The target was the type II secretion system protein GspE N-terminal domain-containing protein from Spirochaetota.

Target sequence: MQIGQMLIQEGLITKEELNVGLALQRYKRKNQKLGEILIDIGYLTIKDFEQILFMQLQDIDLEKELEQV

Starting nanobody, numbered sequentially along the chain: QVQLQESGGGLVQPGGSLRLSCAASGRTSSSDANSWFRQAPGKEREFVAVAIFAYGSIFYADSVQGRFTVSRDDAKNTVYLQMNSLKPEDTAVYYCAIKVELPSGRLETYWGQGTQVTVSS

All structures and outcomes here came from computational prediction, and no affinity was measured.

In round 1, S35W ranked lower than the starting design. The nanobody's S35, in CDR1, had donated or accepted a hydrogen bond with Y43 in a target loop, whereas the tryptophan variant could not be placed reliably on the target. The large indole probably did not fit where a small hydroxyl had met the tyrosine.

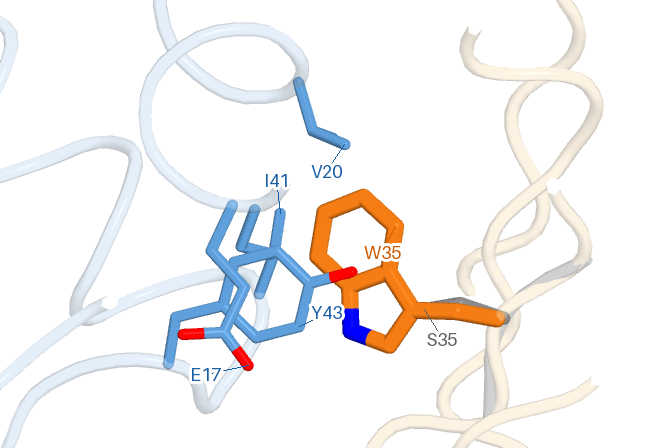
S35W is overlaid on the earlier pose near target E17, V20, I41 and Y43, with the old side chain gray, the new one orange and target residues blue. Here and below, any dashes link polar atoms that lie close in one sampled model; the text follows the consensus of the predictions, so the two can differ.

Round 2 tested K99W in CDR3, which scored below the starting design. K99 had formed a salt bridge with target E17, hydrogen-bonded to the backbone of L12 and Y43, and packed against E17 and Y43. Tryptophan left the binding mode uncertain, plausibly because it lacks the charged amine behind those polar contacts.

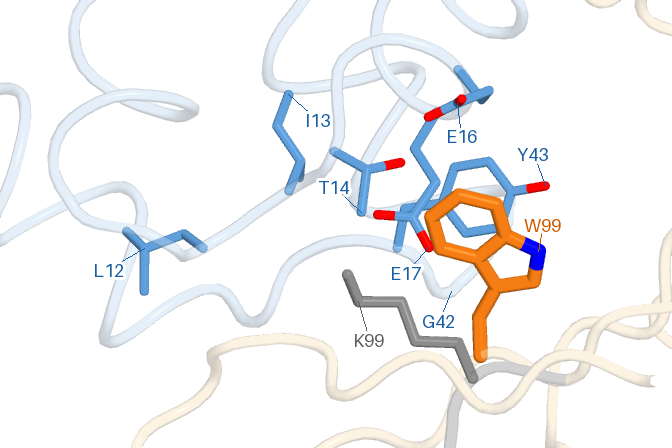
K99W is overlaid on the earlier pose near target L12, E17 and Y43.

A33I, in round 3, was predicted to destabilize the complex. The CDR1 alanine had rested against target G42 and Y43, and no dependable arrangement emerged with isoleucine. A methyl group lying so near the target loop likely left little room for a branched side chain.

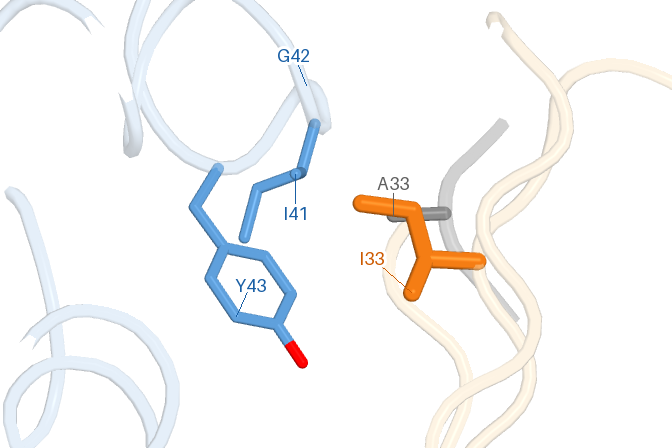
A33I is shown with target I41, G42 and Y43.

Round 4 introduced S35D, which ranked lower. The serine's hydrogen bond to target Y43 gave way to a poorly defined complex. Aspartate can accept hydrogen bonds, but its extra size and the cost of burying its charge may have outweighed that ability.

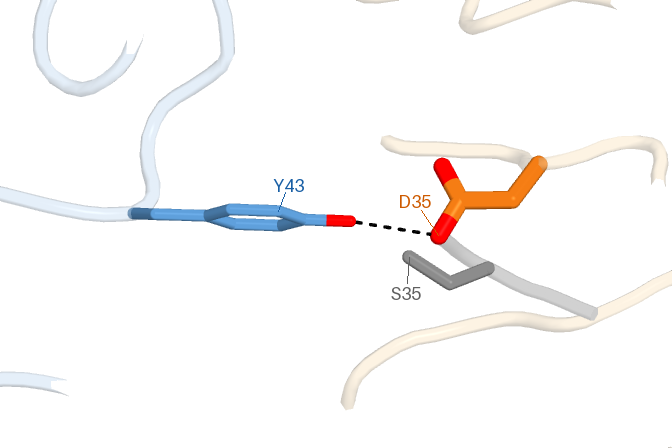
S35D is shown with target Y43.

In round 5, R106L was expected to reduce affinity. The CDR3 arginine had only grazed target G11, yet the leucine variant had no trustworthy docked position. So marginal a contact did not explain the result.

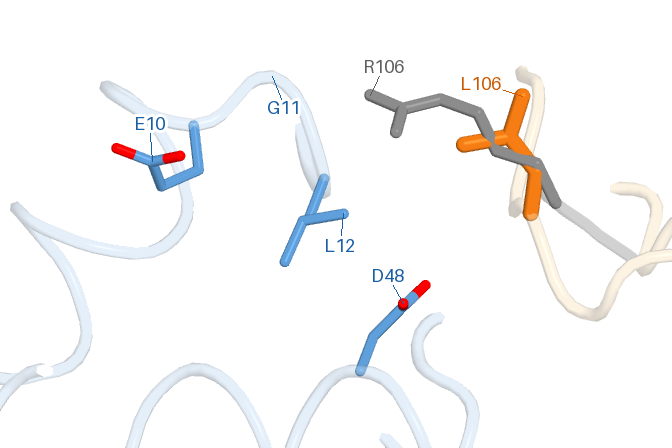
R106L is overlaid on the earlier pose near target E10, G11, L12 and D48.

K99E scored below the starting design in round 6, and its placement on the target was unresolved. The mutation put a negative charge where lysine had paired with target E17 and donated hydrogen bonds to the backbone. Together with K99W, it suggested that this site needed a positively charged donor.

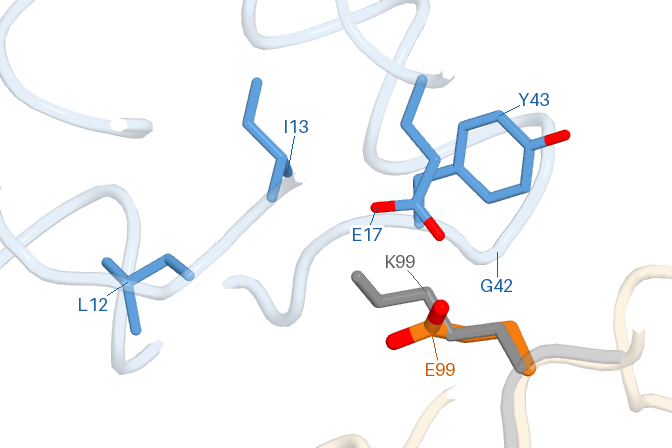
K99E is overlaid on the earlier pose near target L12, E17 and Y43.

In round 7, F59D ranked far higher than the starting design and became the working design. The CDR2 phenylalanine had packed against target L24 and R29. Aspartate kept the L24 contact and formed a salt bridge with R29, so charge pairing appeared to suit this basic patch better than an aromatic ring did. Elsewhere, the nanobody's V50 gained contact with target I41, and its framework E44 lost a salt bridge with target K15.

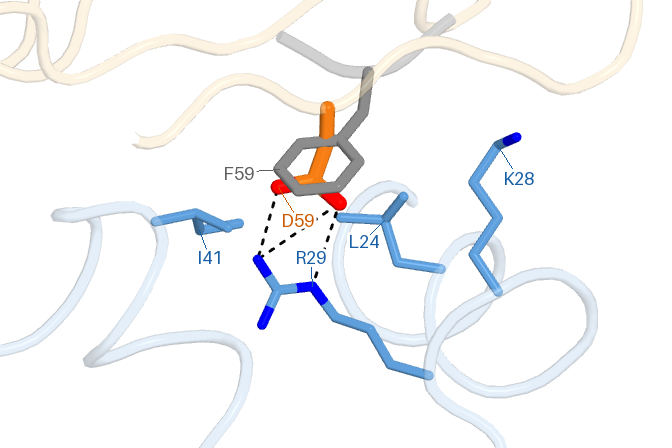
F59D is shown with target L24, K28, R29 and I41.

Round 8 added S57F, which scored below the working design. The CDR2 serine had lain at the fringe of target R29 and D40, and phenylalanine only brushed D40. The ring found no substantial packing and was probably a poor match for these charged neighbors.

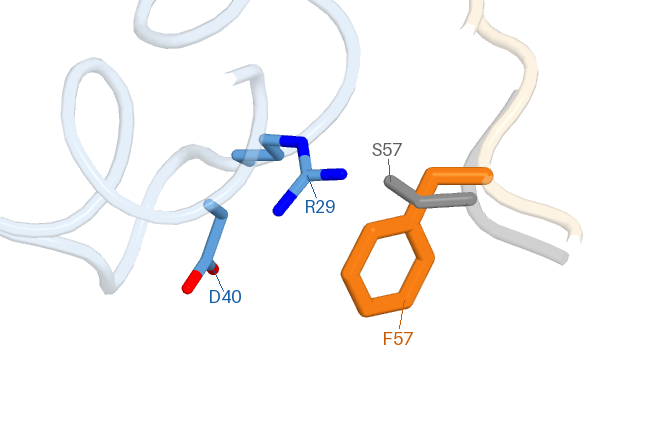
S57F is shown with target R29 and D40.

V50L, in round 9, was predicted to destabilize the complex considerably. Leucine packed against target I41 and Y43, as the CDR2 valine had, but the nanobody's S35 lost its hydrogen bond to Y43. Even a modestly longer side chain seemed enough to disturb the fit around the tyrosine.

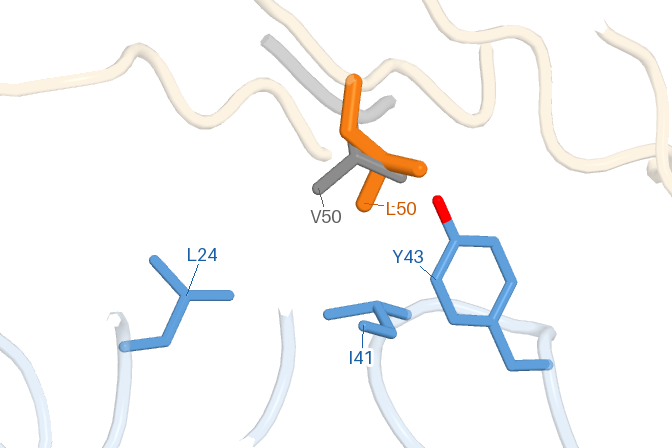
V50L is shown with target L24, I41 and Y43.

In round 10, S57D ranked about level with the working design and was not kept. The serine's faint contacts with target R29 and D40 disappeared, and aspartate made no persistent ones, although the nanobody's D59 now touched target K28. Negative charge near the basic patch apparently offered little without a direct partner.

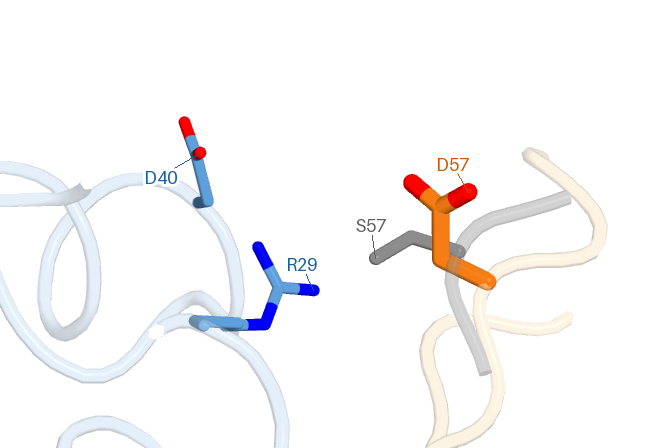
S57D is shown with target R29 and D40.

Round 11 tested V50R, which scored far below the working design. Arginine preserved valine's packing against target I41 and Y43 but brought a positive charge close to target R29. A new salt bridge from the nanobody's D62 to target K28 did not compensate. Repulsion may have contributed, though the similar result with leucine pointed to size as a shared problem.

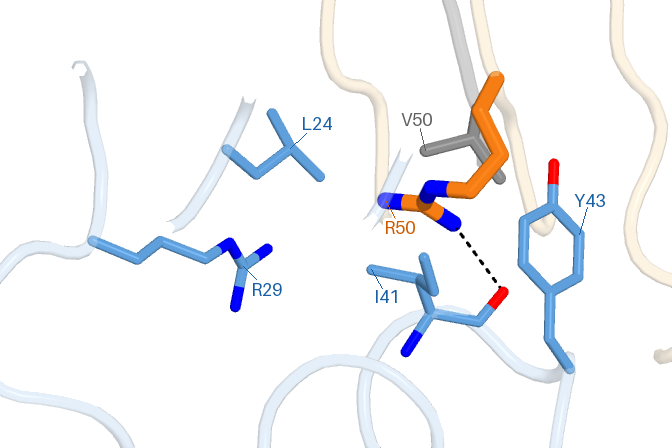
V50R is shown with target L24, R29, I41 and Y43.

R106G left predicted affinity essentially unchanged in round 12 and was not adopted. The light contact with target G11 vanished, and the nanobody's K99 lost its packing against E17 and its hydrogen bonds to the L12 and Y43 backbone. Framework R45 gained a salt bridge with target E16, possibly offsetting these losses. The arginine at 106 thus appeared dispensable.

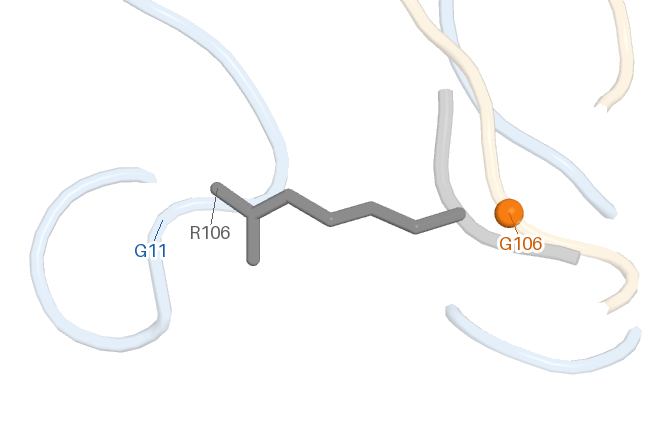
R106G is shown with target G11.

In round 13, R106Y ranked lower than the working design. Tyrosine made no lasting contact in place of the arginine's slight touch on target G11, and K99 again lost its hydrogen bonds to the target backbone. Because glycine had shed those bonds without penalty, their loss was not a sufficient explanation. The leucine and tyrosine results suggested that bulky hydrophobic groups suited this part of CDR3 poorly.

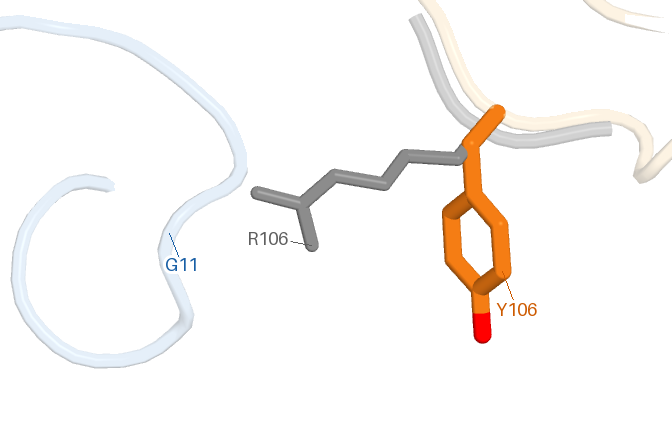
R106Y is shown with target G11.

S35I, in round 14, was expected to reduce affinity sharply. Isoleucine removed the hydroxyl that had bonded to target Y43, and the model no longer settled on a credible complex. Aromatic, acidic and aliphatic replacements had all fared worse than serine, consistent with a need for a small, neutral hydrogen-bonding group.

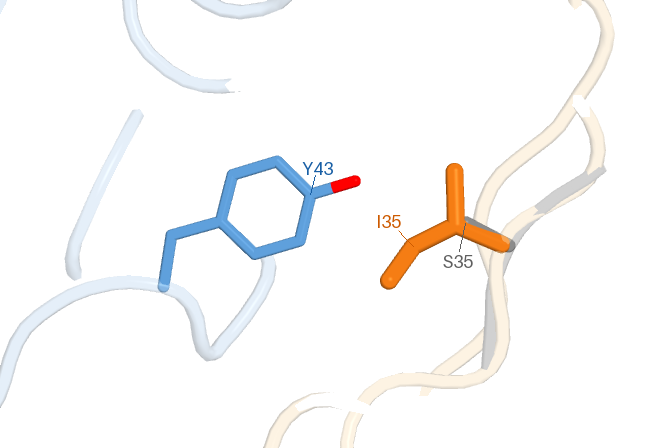
S35I is overlaid on the earlier pose near target Y43.

In round 15, E108Q scored above the working design and was carried forward alongside F59D. Neither glutamate nor glutamine at this CDR3 position engaged the target consistently, so the contacts did not account for the gain. Removing a negative charge may have eased longer-range repulsion from acidic target residues or altered the loop's conformation.

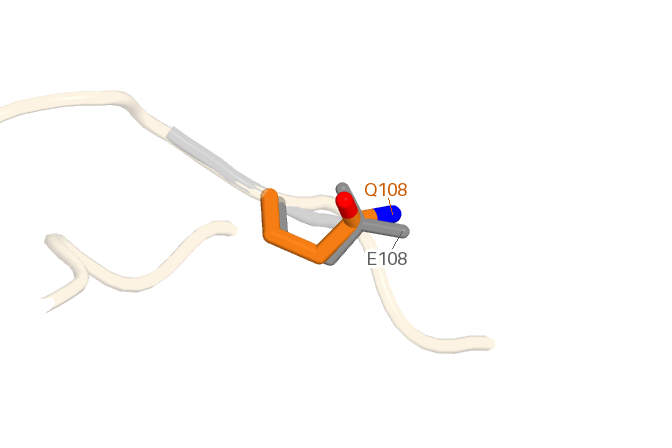
E108Q is shown with no target residue close enough to be drawn.

Round 16 introduced T109M, which was predicted to stabilize the complex and was retained. The CDR3 threonine had hydrogen-bonded to target E17, whereas methionine packed against both E17 and Y43. Its longer, flexible side chain probably covered more of the surface beside the tyrosine, repaying the lost polar contact. The nanobody's R45 also gained a salt bridge with target E16, while K99 lost its hydrogen bond to the L12 backbone.

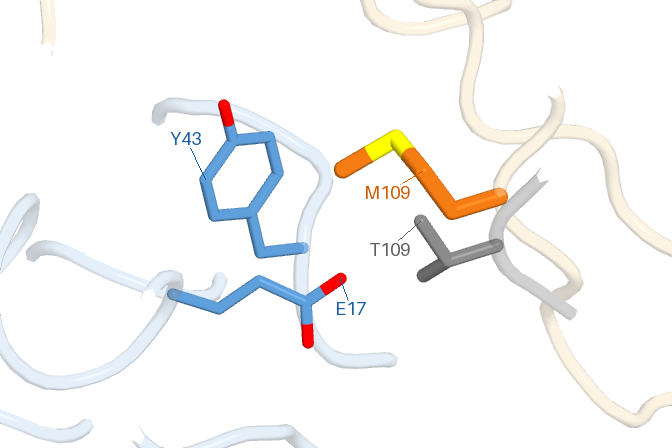
T109M is shown with target E17 and Y43.

The best design, F59D/E108Q/T109M, ranked far higher than the starting nanobody and had a confidently predicted interface.

Final sequence: QVQLQESGGGLVQPGGSLRLSCAASGRTSSSDANSWFRQAPGKEREFVAVAIFAYGSIDYADSVQGRFTVSRDDAKNTVYLQMNSLKPEDTAVYYCAIKVELPSGRLQMYWGQGTQVTVSS

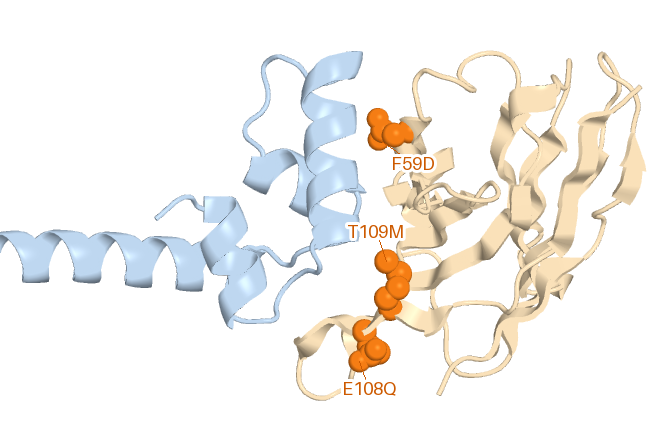
The whole final complex is shown with the target pale blue, the nanobody pale orange and the mutated side chains as orange spheres.

Overall, the predictions favored a close fit around target Y43 and its neighbors I41 and G42. This called for a small residue at nanobody position 33, serine at 35 and a compact valine at 50. In the final model, I52 also packed against I41, and L107 lay along Y43, L44 and T45. Extra hydrophobic reach was favored at 109, where methionine contacted both Y43 and E17.

Complementary charges flanked this center. The acidic side favored the nanobody's lysine at 99, paired with target E17, and its R45 paired with E16. The basic side favored aspartate at 59, which gave the largest predicted gain and formed salt bridges with target K28 and R29 in the final model. The untested framework residues F37, F47, D62 and W111 added packing across target E16, V20, L24 and Y27. Away from direct contact, glutamine was preferred to glutamate at 108.

The predictions argued against enlarging positions 33, 35 or 50, placing charge at 35 or 50, and removing the positive charge at 99. They also disfavored bulky hydrophobic residues at the peripheral positions 57 and 106, where the substitutions tried added no steady contact with the target.